Fitting a nanobody to a diguanylate cyclase

How does a binder cover a surface that mixes greasy side chains, exposed backbone and charges? Every polar group it buries loses water and needs a new partner. That is the problem at this site on a diguanylate cyclase from Fibrobacter sp. UWEL. All structures and effects here are computed, with nothing measured in a lab.

The target: MVRKRLNMTGIMLDLNGFKAINDTQGHSVGDQALISAAEIFRRGVEDLGIVIRYAGDEFIIMINSQDDIDISTCMSNIRDGFQEFNKNSGASYKLSVSMGFCKLNLDAISVDEFLNEIDSRMYEDKKAYYAKNTQVDRRRS

The starting nanobody, numbered sequentially along its chain: QVQLQESGGGLVQAGGSLRLSCAASGSISSRSYMTWYRQAPGKQREWVATMDVDDLVIYASSVEGRFTLSRDNAKNTVYLQMNSLKPEDTAVYYCNLQQRRREYWGQGTQVTVSS

At the start, binder Y33, W47, T50 and I58 cover target strands carrying I50, I52, Y54 and M62. Binder Y37 and Q98 hydrogen-bond to strand backbone, while R101 and E103 form salt bridges with target E46 and R42. Each variant makes one swap in the running best.

What does D to E at position 54, in CDR2, do?

Prediction: The swap is harmless, and the starting design stays. Glutamate reaches one carbon farther, but neither acid finds a lasting partner.

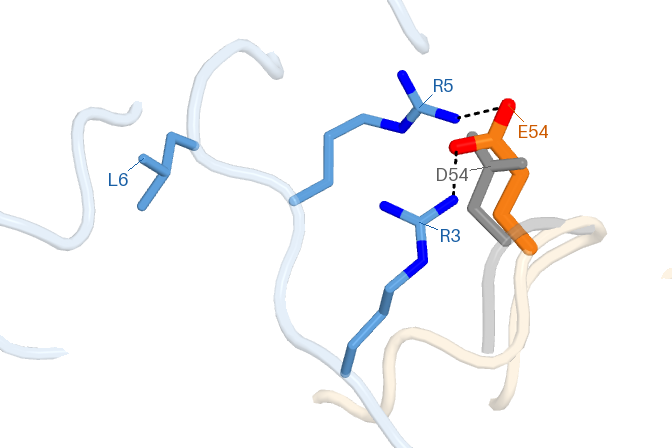
D to E at position 54 near target R3, R5 and L6, with the old side chain gray, the new one orange and target residues blue. The close-ups each come from a single predicted structure, whose polar contacts are dashed; the text follows the consensus of the predictions, so the two can differ.

How does Q to N at position 98, in CDR3, fare?

Prediction: It scores below the running best. Glutamine lies against target I50 and hydrogen-bonds to the V51 backbone. The variant cannot be placed reliably, perhaps because the shorter amide falls short of that strand.

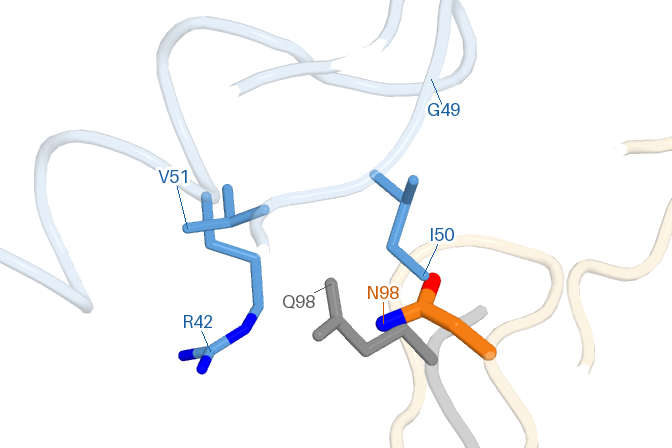
Q to N at position 98, with target R42, I50 and V51.

What follows from V to D at position 57, in CDR2?

Prediction: Little changes, and valine stays. It only grazes target R3, and aspartate makes no lasting contact.

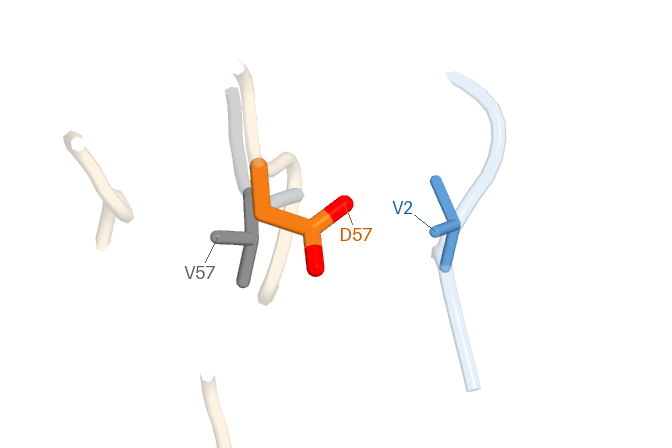
V to D at position 57, with target V2.

What about I to L at position 58, next along the loop?

Prediction: The variant scores level and is set aside. Isoleucine meets target M62 and V111, while leucine, equally greasy but differently branched, keeps only M62. That seems to suffice.

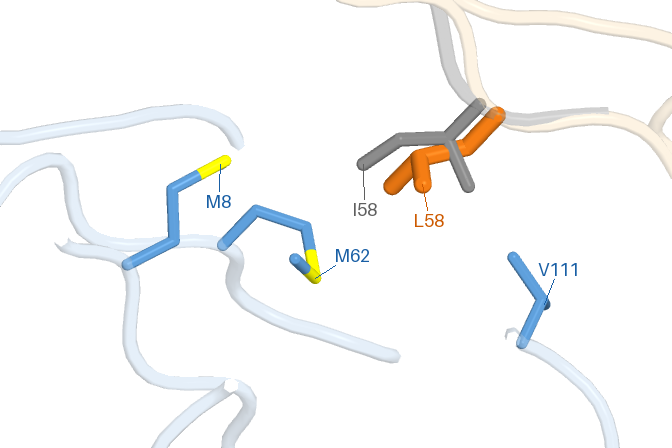
I to L at position 58, with target M8, M62 and V111.

Where does Y to H at position 59, also in CDR2, land?

Prediction: It is harmless but not kept. Tyrosine's faint touch on target V111 disappears, as does binder I58's packing there, again suggesting that V111 contributes little.

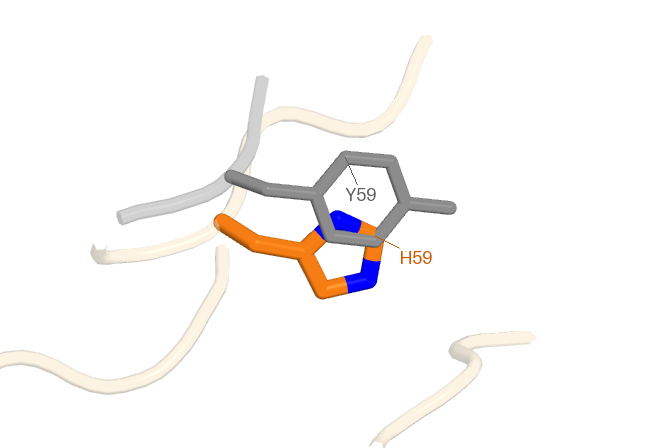
Y to H at position 59, with no target residue near enough to draw.

What happens with Y to W at position 33, in CDR1?

Prediction: The variant scores above the running best and replaces it. Tyrosine rests on target G49 and I50 and hydrogen-bonds to N64. Tryptophan gives up that bond but spreads across M8, G49, I50, M62, I63 and N64. Its double ring probably buries more surface, with room left by the glycine's lack of a side chain.

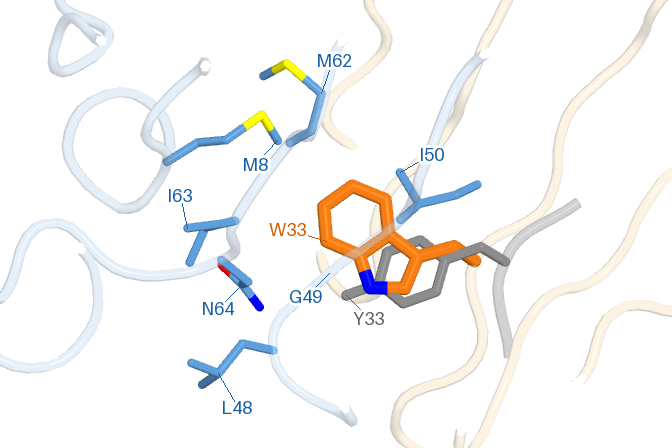
Y to W at position 33, with target M8, G49, I50, M62 and N64.

With W33 in place, what does D to E at position 54 do?

Prediction: The two score alike, so aspartate stays. It now rests against target K4, which the longer glutamate only skims.

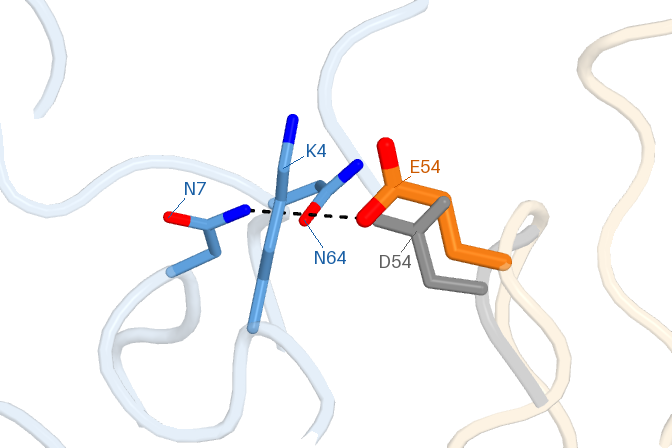
D to E at position 54, with target K4, N7 and N64.

How does W to F at position 33 compare?

Prediction: It is very harmful. Tryptophan's broad footprint around target I50 gives way to a complex with no dependable arrangement. Phenylalanine is smaller and, unlike tryptophan or tyrosine, has no side-chain hydrogen-bond donor. Either difference could matter.

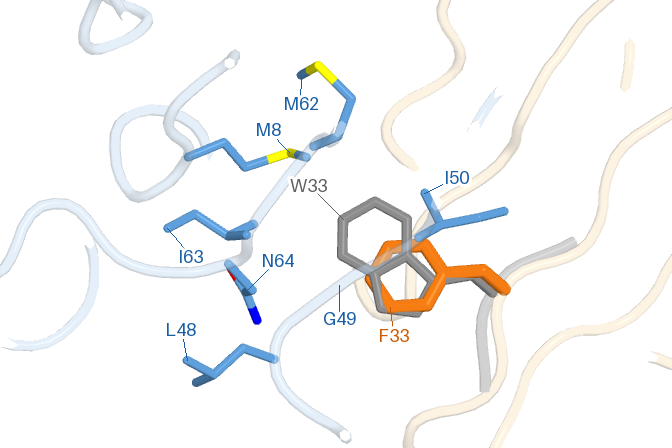
W to F at position 33, with target M8, G49, I50 and M62.

And W to T at position 33?

Prediction: This scores far below the running best, and its placement is uncertain. Threonine offers a hydroxyl but is probably too small to span the patch from target M8 to N64.

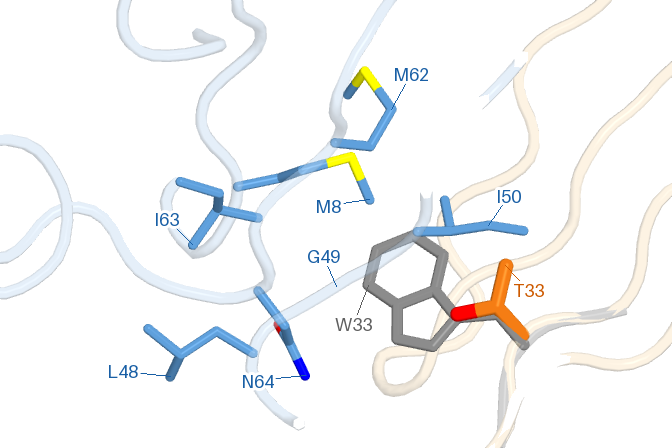
W to T at position 33, laid onto the earlier design's pose, with target M8, I50 and N64.

What comes of Y to L at position 59?

Prediction: The swap is harmless, and tyrosine remains. Both side chains merely brush target V111. Binder W33 loses its packing on target N64 at no evident cost.

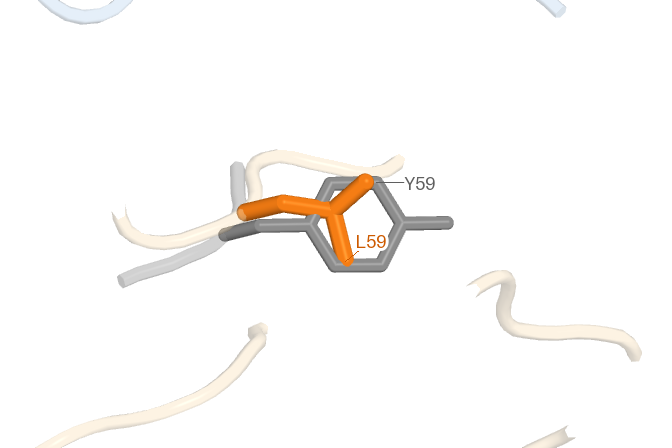
Y to L at position 59, with no target residue within drawing range.

What is the effect of V to P at position 53, in CDR2?

Prediction: It is helpful, and P53 joins W33 in the running best. Both residues only graze target N64, so contacts do not explain the gain. Proline restricts the backbone and may steady a useful loop shape.

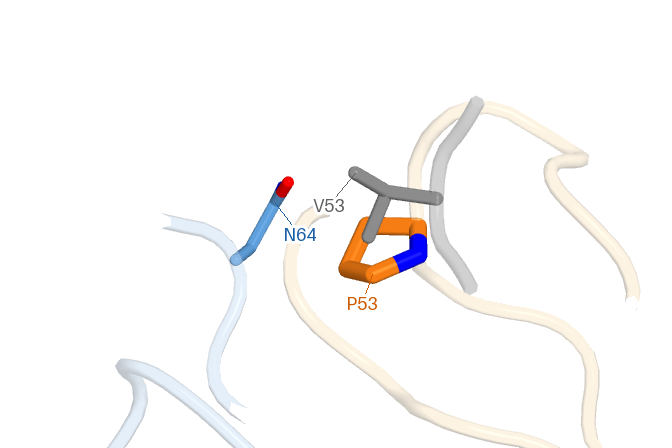
V to P at position 53, with target N64.

Beside that proline, how does D to E at position 54 fare?

Prediction: It scores level and is not adopted. Aspartate now has a backbone hydrogen bond with target K4 and another hydrogen bond to N64. Glutamate holds neither, a reminder that a modelled bond need not add much.

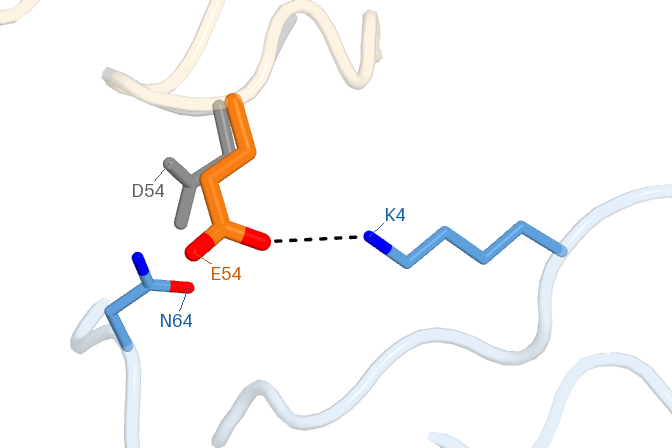
D to E at position 54, with target K4 and N64.

What does D to L at position 52, in the same loop, do?

Prediction: The variant scores far above the running best and takes its place. Aspartate lies against target M8, whereas leucine lies against M62. Replacing a charge with hydrocarbon among methionines probably avoids the cost of stripping water from an acid.

Other contacts shift too. Binder P53 gains target M8, binder L56 trades M8 for target L106, binder Q98 gains target R42, and binder W33 loses M62. The benefit may come partly from this resettling.

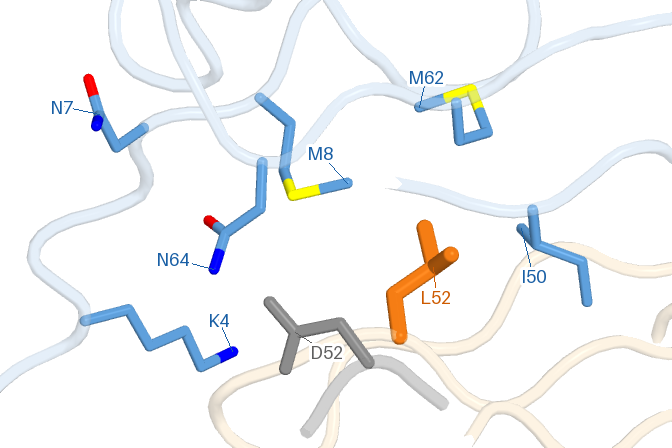
D to L at position 52, with target M8, I50 and M62.

How about T to V at position 50, in CDR2?

Prediction: It is harmful, so threonine stays. These similarly shaped residues both sit on target I50 and I52. Elsewhere, binder I58 gains target L115, but binder L56 and Q98 lose target L6 and R42, respectively. The hydroxyl may help set the binder's fit, though no target partner for it appears.

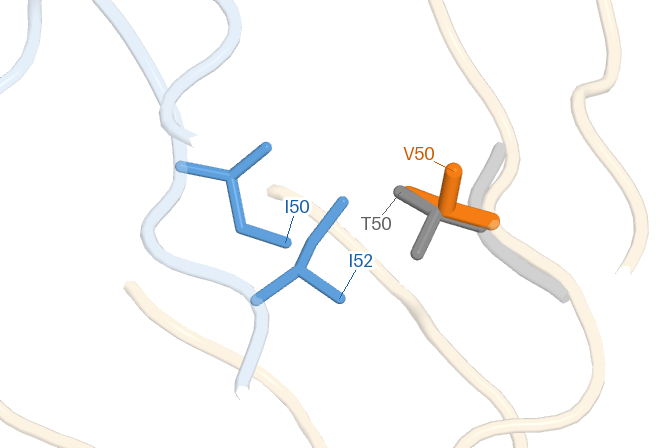
T to V at position 50, with target I50 and I52.

With P53 and L52 present, what does W to F at position 33 do?

Prediction: It scores far below the running best. Tryptophan here covers target M8, G49, I50 and N64 and hydrogen-bonds to the G49 backbone. Phenylalanine keeps only the packing on G49 and I50, while binder Q98 and R101 slip off target R42 and R43. Both ring size and the ring NH plausibly count.

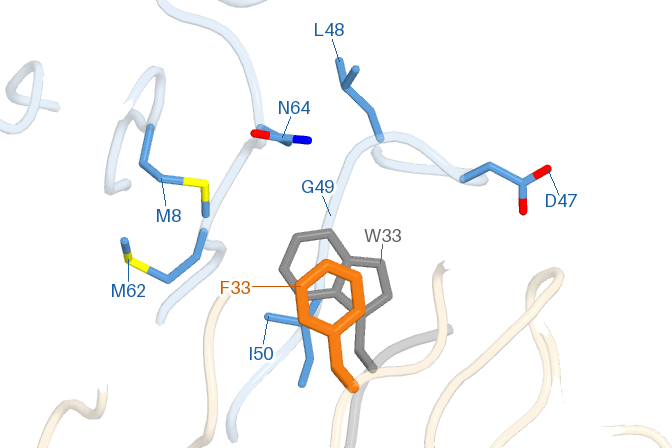
W to F at position 33, with target M8, G49, I50 and N64.

Where does D to T at position 54 land?

Prediction: The swap is very harmful. Aspartate now rests on target L6, while threonine only skims K4 and L6, a small change for so large a drop. Since glutamate is tolerated in earlier designs, the lost charge or threonine's branching near the backbone may be responsible.

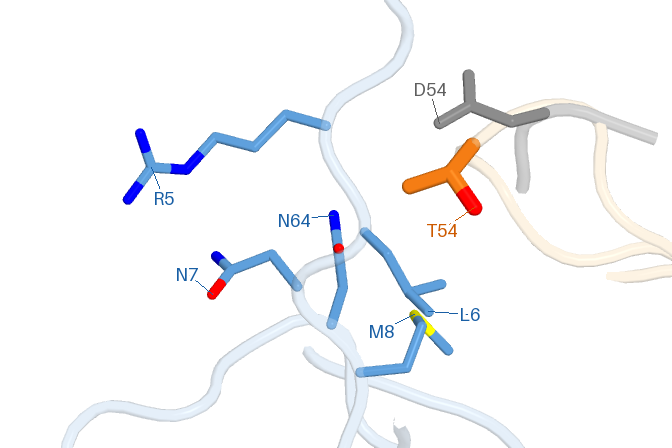
D to T at position 54, with target R5, L6 and N7.

The best design overall carries Y to W at position 33, V to P at position 53 and D to L at position 52. It scores far above the start, and its interface is predicted with confidence.

Its sequence: QVQLQESGGGLVQAGGSLRLSCAASGSISSRSWMTWYRQAPGKQREWVATMLPDDLVIYASSVEGRFTLSRDNAKNTVYLQMNSLKPEDTAVYYCNLQQRRREYWGQGTQVTVSS

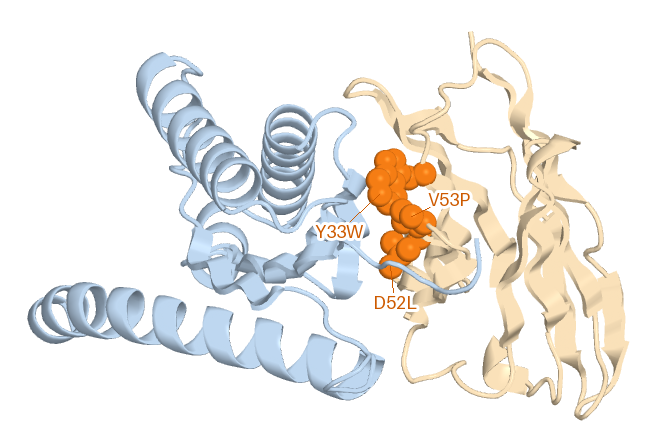
The whole final complex, with the target pale blue, the binder pale orange and side chains that differ from the start as orange spheres.

What, then, does this target want? The predictions favor a broad ring with a hydrogen-bond donor at binder position 33, over target G49 and I50, with tryptophan the best tried. In CDR2 they favor threonine at 50, nonpolar leucine at 52 against target M62, proline at 53 and aspartate at 54. Position 98 appears to need glutamine's reach to the target backbone.

Binder W47 on target I52 and Y54, binder Y37 on the target R53 backbone, and the CDR3 salt bridges are present at both start and finish, though no swap tests them. Binder positions 57, 58 and 59 tolerate the swaps tried without gaining from them. The predictions argue against phenylalanine or threonine at 33, a shorter amide at 98, valine at 50, an acid at 52 and threonine at 54.